User: The target is a TIGR03067 domain-containing protein from Tautonia.

Target sequence: MIGLAALLPILLASPGPDDGAPGRPDDLRRHQGTWAVVRSIRDGEEGPVDAMKEITRVVEGDRVVWERSGEPFAATRFELDPDADPKAIDLIPEGGPNRGEKVLGIYAFEDDLLVLCTADAGRPRPTSFEAGPGSGTTLMTFRRLDPADAPPPGDSP

Starting binder: MLTEKEKRKILSENYSKVKGDIEDEELEKFIKIVVEVVDESEELKTPPILEKLEKLKEKLKKYKETGDEKDRKELIKALRDIIFRIIFHKEFNL

Backbone model:
């Protein structure tokens, strides 16, 4: 009868766009795309605004490429655990002194912002979105970059 | 006598000034500070930063030999590159 064919696969494959269903695919999808750095705090110190404006986080699949004014300068793989509280992210750098070592972090979405708090390699996962003095943690806030708002080539200062 | 931390702070606060209208005297001052910071900090002696430092020294030598505006622009770009990596070496595992 009708229930064998039409009900199950399509209904399971068509959750609402932002229904918040528990599961990695929904949060993994929300991480995708290009993000501008709005704020960076490390050990209680704010990152310099003019340097942060040059940074984009480009997420494709399970990989982040960091770009400075369109040129890649770092890359990392990542793994999510959206069932943790706070939601957990592990970063696996592809280069630098900690290449291949897990960097432990937490993440949250607030409206159109992504908030990420990571501890230095070898430190325990953060339990809050704080990066005070001596913490060995970095708190970054990202806003999704609208392609229509990106500066055109050659008009950047 | 400035500490390594104070030198890093100078680089961070002046990143926006390292561009085409900077005076050569100030450009050379920031280059000297970069060399000192990397020399004084074992954590900054990573392959990516050391490569950028070597590139900076090559660009400085070239500009001093030629005085050409093209070489000056390349020197400024190299200086901005290494200052950026010093500022964010922990955040991005550089």

Expert: All structures and outcomes here are computed, not measured, with binding changes reflecting how a prediction model rates each variant's interface.

User: What does p.Phe84Ile do in the binder's fourth helix?

Expert: It brings a large predicted loss. Phe84 rests against target Ile55, Arg68 and Phe73, whereas isoleucine reaches Ala51 and Arg68 in a shifted pose. The flat ring probably fits this surface better.

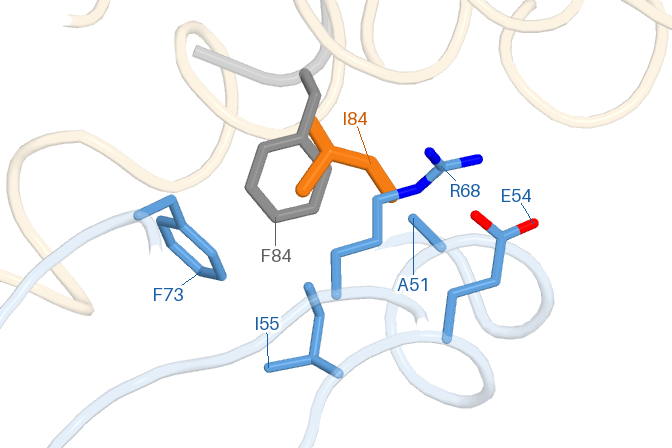
The p.Phe84Ile swap by target Ile55, Arg68 and Phe73, with the old side chain gray, the new orange and target residues blue. Dashes in these pictures mark polar contacts in a single prediction; the description keeps to bonds found in a majority of the models.

User: And p.Lys77Arg, in the same helix?

Expert: It is predicted to be harmless. Neither positively charged side chain makes lasting contact with the target.

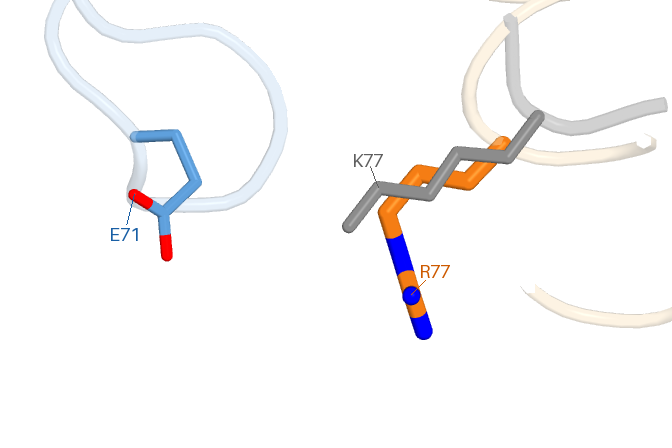
The p.Lys77Arg swap near target Glu71.

User: What about p.Asp81Ala, one turn along?

Expert: The score hardly moves. A salt bridge to target Arg68 goes, while binder Lys90 gains one to target Asp43. The original bridge seems dispensable.

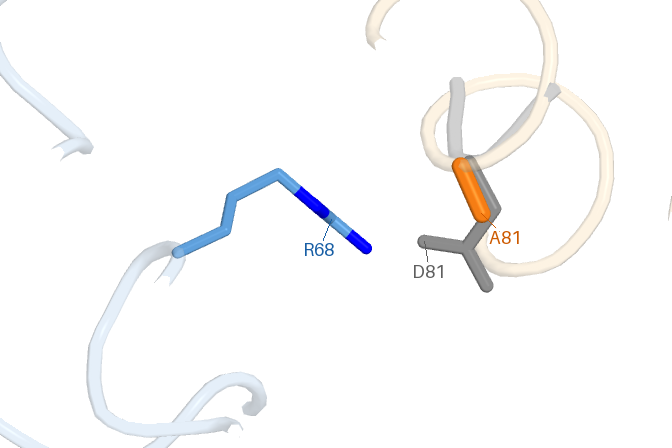
The p.Asp81Ala swap beside target Arg68.

User: Suppose p.Thr46Ile and p.Asn93Leu, in loops, accompany p.Arg80Asp and p.Phe84Gln in helix four?

Expert: The calculation strongly disfavors them. The pose shifts, binder residue 80 trades its salt bridge with target Glu54 for one with Arg68, and Gln84 lacks the contact with target Phe73. Leu93 gives up hydrogen bonds to target Gly95 and Asn98, although Ile46 settles against target Pro97. No single swap can be blamed.

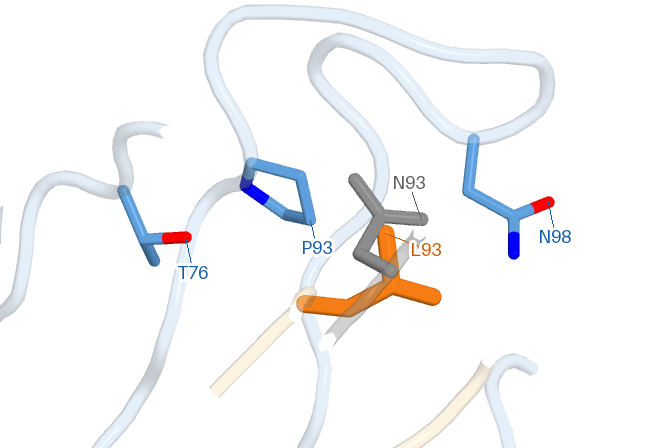
The p.Asn93Leu swap near target Thr76, Pro93 and Asn98, with the old binder overlaid on the new pose.

User: How does p.Ile87Leu fare in helix four?

Expert: Predicted binding is about unchanged. Leucine only grazes target Pro48, but binder Phe88 picks up that contact, perhaps compensating.

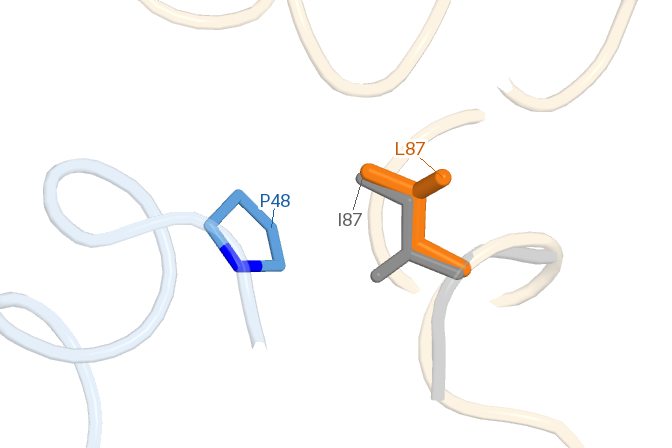
The p.Ile87Leu swap beside target Pro48.

User: And p.Glu91Phe, at that helix's end?

Expert: This is a predicted gain and becomes the reference. Glutamate lies against target Arg42, Thr138 and Met140. In a shifted pose, phenylalanine nestles among target Ser40, Arg42 and the loop from Glu45 to Pro48, its backbone hydrogen-bonding to Ser40. Binder Phe88 also moves onto target Trp66. Despite the nearby charges, the ring probably benefits from covering their side-chain carbons and the loop backbone.

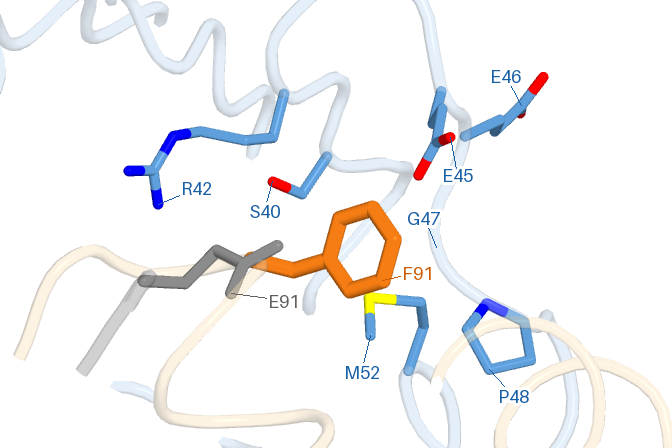
The p.Glu91Phe swap among target Ser40, Arg42, Glu45 and Pro48.

User: What does p.Glu43Tyr do in a binder loop?

Expert: The calculation is indifferent. Tyrosine leans on target Pro97, which glutamate only brushes, but this extra contact apparently adds little.

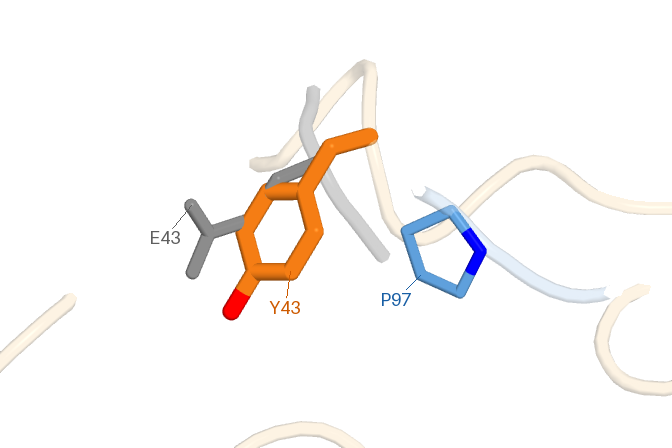
The p.Glu43Tyr swap beside target Pro97.

User: And p.Pro48Leu, in the binder's third helix?

Expert: It is predicted to bind far worse. Neither residue steadily touches the target, so direct contacts don't explain it. The pose shifts, which may mean proline helps shape the binder.

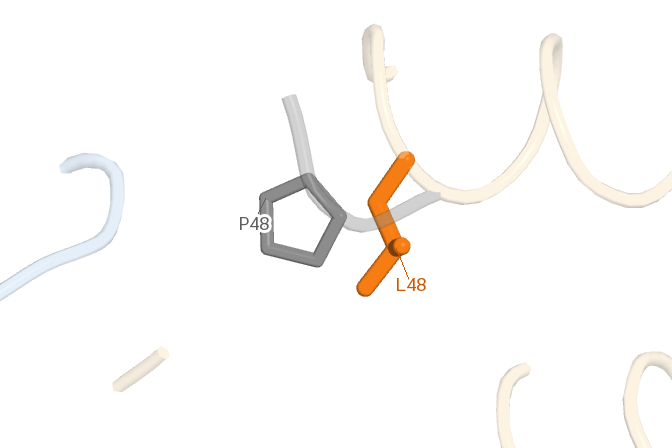
The p.Pro48Leu swap, with no target residue close enough to draw.

User: What about p.Ser16Ala in helix one, with p.Phe84Met, p.Phe91Leu and, at the tail, p.Leu94Asn?

Expert: Together they are far inferior by the score. Ala16 still meets target Asp50, but Met84 misses target Phe73 and Leu91 no longer fills the ring's site. Polar Asn94 leaves target Trp66, Thr76 and Pro93. Any of these losses could contribute.

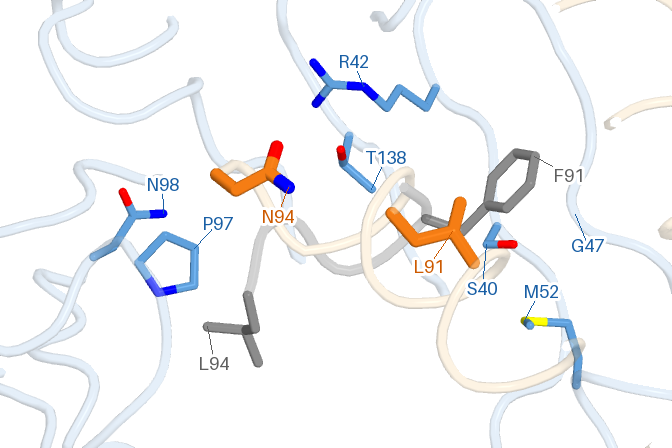
The p.Phe91Leu and p.Leu94Asn swaps near target Ser40, Arg42 and Asn98.

User: And p.Arg80Lys, p.Lys90His and p.Phe91Trp, with p.Phe92Tyr in the tail loop?

Expert: A large loss is predicted. Binder residues 80 and 90 lose salt bridges to target Glu54 and Glu45. In a shifted pose, Trp91 takes over much of Phe92's hydrophobic pocket, including target Val37, Ile55, Trp66 and Met140, while Tyr92 lies on target Phe73. The larger rings may not fit the earlier arrangement, though neither swap is isolated.

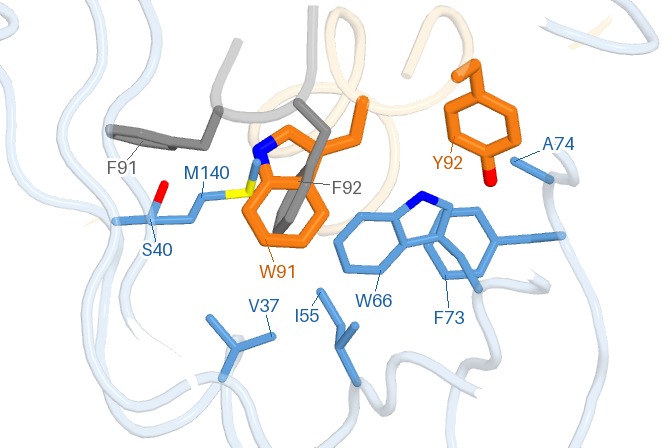
The p.Phe91Trp and p.Phe92Tyr swaps near target Val37, Trp66 and Phe73, with the old binder overlaid on the new pose.

User: What does p.Phe92Ile do alone?

Expert: It is predicted to be very harmful. Phe92 sits among target Val37, Met52, Ile55, Trp66, Met140 and Phe142. Isoleucine rests only on target Phe73, and the pose shifts. Being hydrophobic is apparently not enough without the ring's shape.

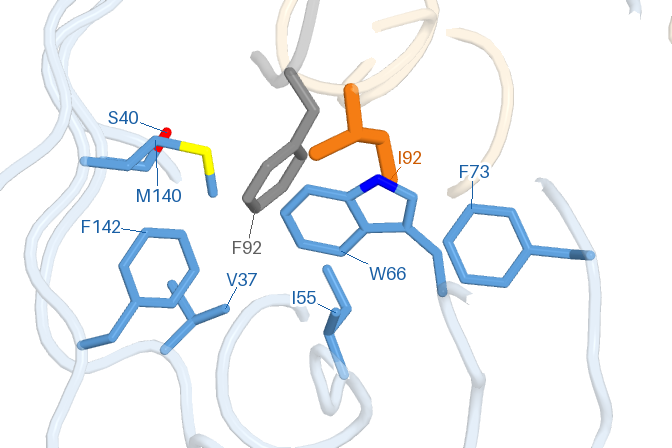
The p.Phe92Ile swap near target Val37, Trp66, Phe73 and Met140.

User: How about p.Phe84Tyr?

Expert: This variant is heavily disfavored by the calculation. Tyrosine hydrogen-bonds to the backbone of target Ala51 but loses target Phe73, and binder Phe88 leaves target Trp66. Accommodating the hydroxyl probably pulls the ring out of place.

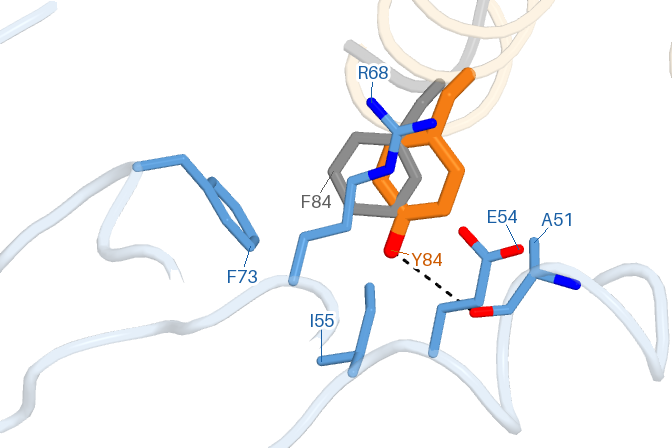
The p.Phe84Tyr swap among target Ala51, Ile55, Arg68 and Phe73.

User: And p.Phe91Asp?

Expert: Predicted binding falls sharply. Aspartate forms a salt bridge with target Arg42, but the ring's broad packing disappears and the pose shifts. One charge pair seems a poor substitute, particularly near acidic target Glu45 and Glu46.

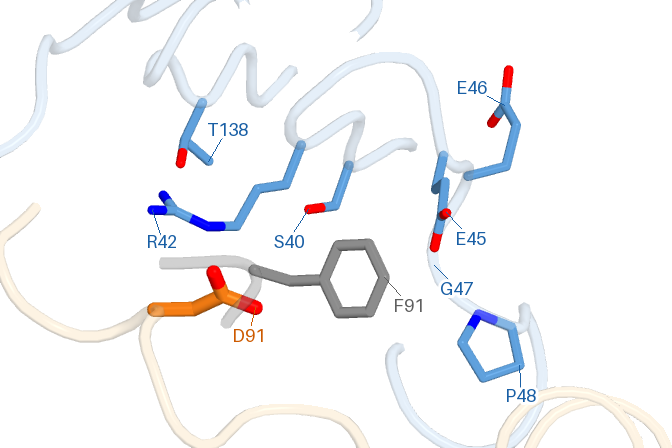
The p.Phe91Asp swap near target Arg42, Glu45 and Glu46.

User: What if p.Glu26Asn, in helix two, joins p.Asp81Ala, p.Lys90Gln and p.Asn93Gly?

Expert: The set is predicted to be neutral. Binder residue 26 has no stable target contact either way. Salt bridges to target Arg68 and Glu45 vanish, as do Asn93's hydrogen bonds to target Asn98, Thr118 and Ala119, while Gln90 keeps the backbone bond to target Arg42. The lost polar links appear expendable.

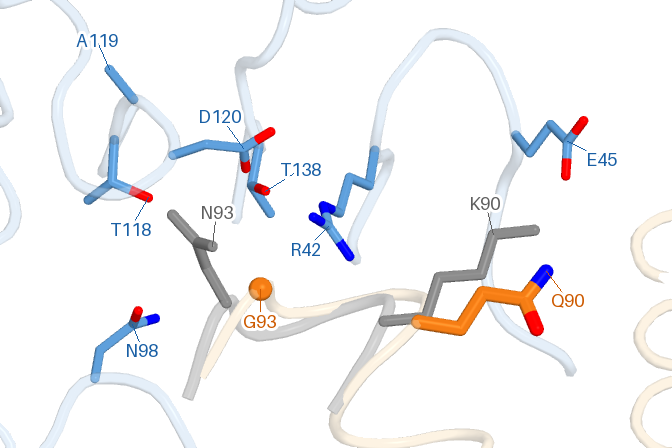
The p.Asn93Gly and p.Lys90Gln swaps near target Arg42, Glu45, Asn98 and Thr118.

User: And p.Ser16Gly, with p.Arg85Leu and p.His89Gln in helix four, plus p.Asn93Pro?

Expert: The combination is superior by the score and becomes the reference. Gly16 and Leu85 loosen contacts with target Asp50 and Phe73, respectively, while Gln89 stays on target Pro97. Pro93 exchanges hydrogen bonds for packing against target Thr138, and binder Leu94 gains target Met140. Proline may steady the tail, but no swap can take the credit alone.

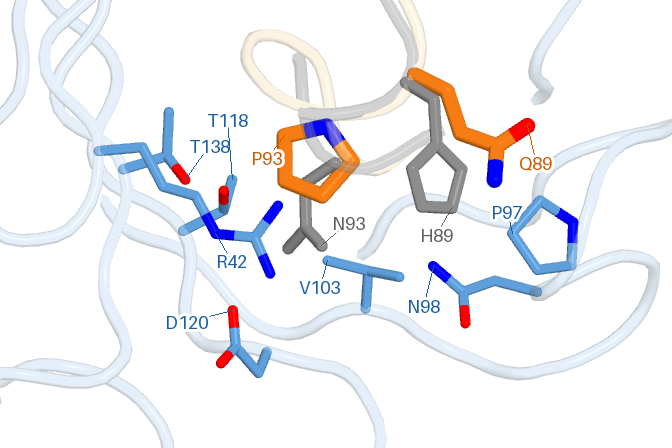
The p.Asn93Pro and p.His89Gln swaps near target Pro97, Asn98 and Thr138.

User: What about p.Asp81His, p.Phe84Leu, p.Phe91His and p.Leu94Thr?

Expert: These are predicted to bind much worse. They remove a salt bridge to target Arg68, two well-packed phenylalanines and a leucine lying on target Trp66, Leu91 and Met140. The model cannot place this binder reliably, so its new contacts are unknown.

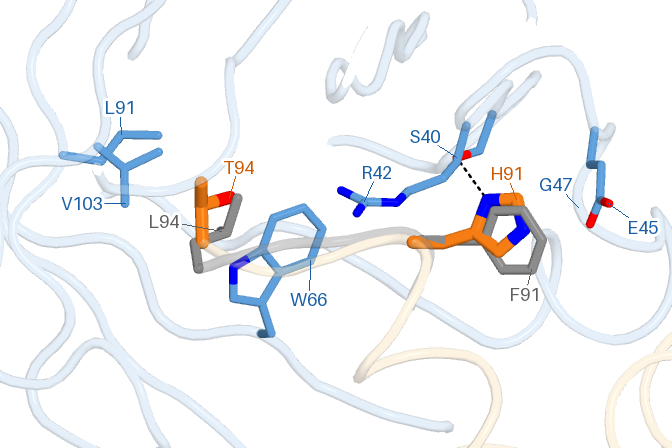
The p.Phe91His and p.Leu94Thr swaps near target Ser40, Arg42 and Trp66.

User: How does p.Pro93Leu fare?

Expert: It gives a steep predicted loss. Leucine loses target Thr138 and finds no lasting partner, while binder Phe91 and Phe92 each shed a contact. Since a variant with glycine here holds up, leucine's bulk may be what disturbs the tail.

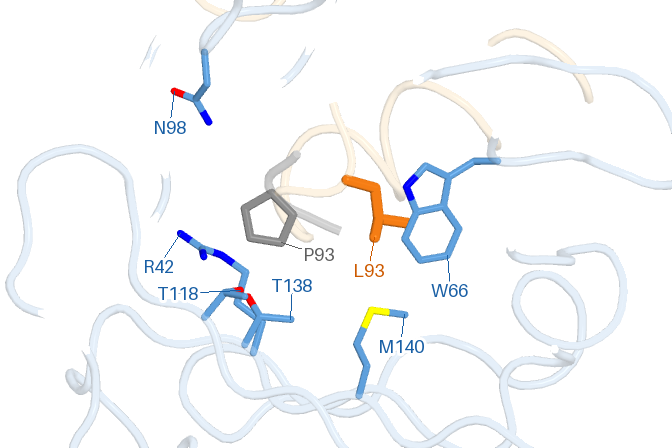
The p.Pro93Leu swap near target Thr138 and Met140.

User: And p.Tyr15Ile, in helix one?

Expert: The calculation disfavors it by a wide margin. Tyrosine lies along target Asp50, Ala51 and Glu54 and hydrogen-bonds to Glu54 and Arg68. Isoleucine merely skims Asp50, presumably lacking both the reach and the hydroxyl for this site.

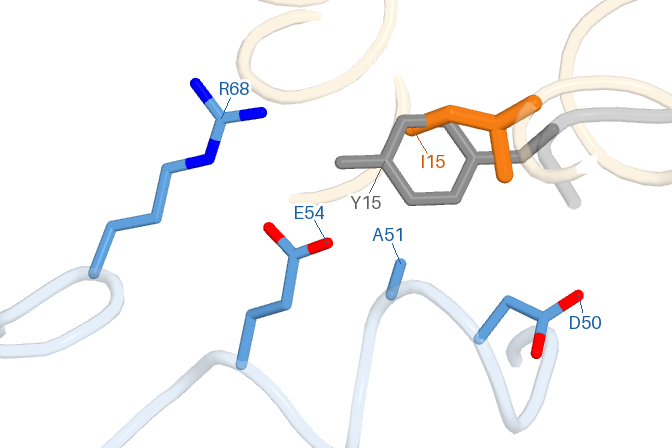
The p.Tyr15Ile swap near target Asp50, Ala51, Glu54 and Arg68.

User: Which design comes out best, and what does this target want?

Expert: The best carries p.Ser16Gly, p.Arg85Leu, p.His89Gln, p.Glu91Phe and p.Asn93Pro. It is predicted to bind far better than the start, with a confidently modelled interface.

Final binder: MLTEKEKRKILSENYGKVKGDIEDEELEKFIKIVVEVVDESEELKTPPILEKLEKLKEKLKKYKETGDEKDRKELIKALRDIIFLIIFQKFFPL

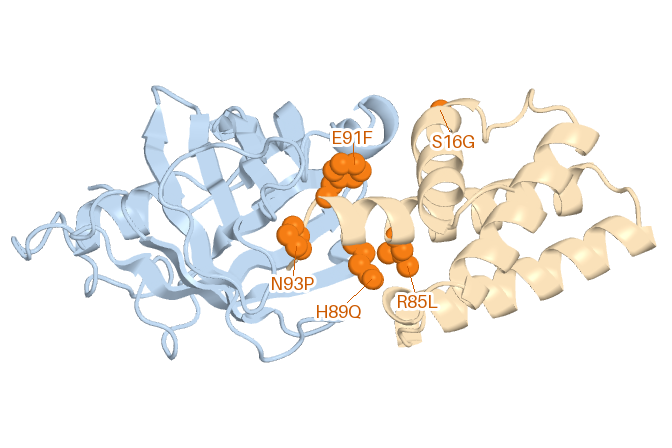
The final complex, with the target pale blue, the binder pale orange and side chains differing from the start as orange spheres.

The predictions favor an interface carried by four aromatic binder residues. Phe84 covers target Ile55, Arg68 and Phe73, Phe91 lies between target Ser40, Arg42 and the Glu45 to Pro48 loop, and Phe92 fills the hydrophobic pocket around target Trp66 and Met140. Tyr15 combines packing with hydrogen bonds to target Glu54 and Arg68. Binder Phe88 and Leu94 add hydrophobic contacts, though neither is varied alone.

The calculation also favors keeping proline at binder positions 48 and 93 over leucine. It tolerates the swaps at 43, 77 and 87, and the loss of salt bridges from 81 and 90. What it suggests avoiding is replacing the key rings with aliphatic side chains, or trading their fit for one polar bond, as with tyrosine at 84 or aspartate at 91.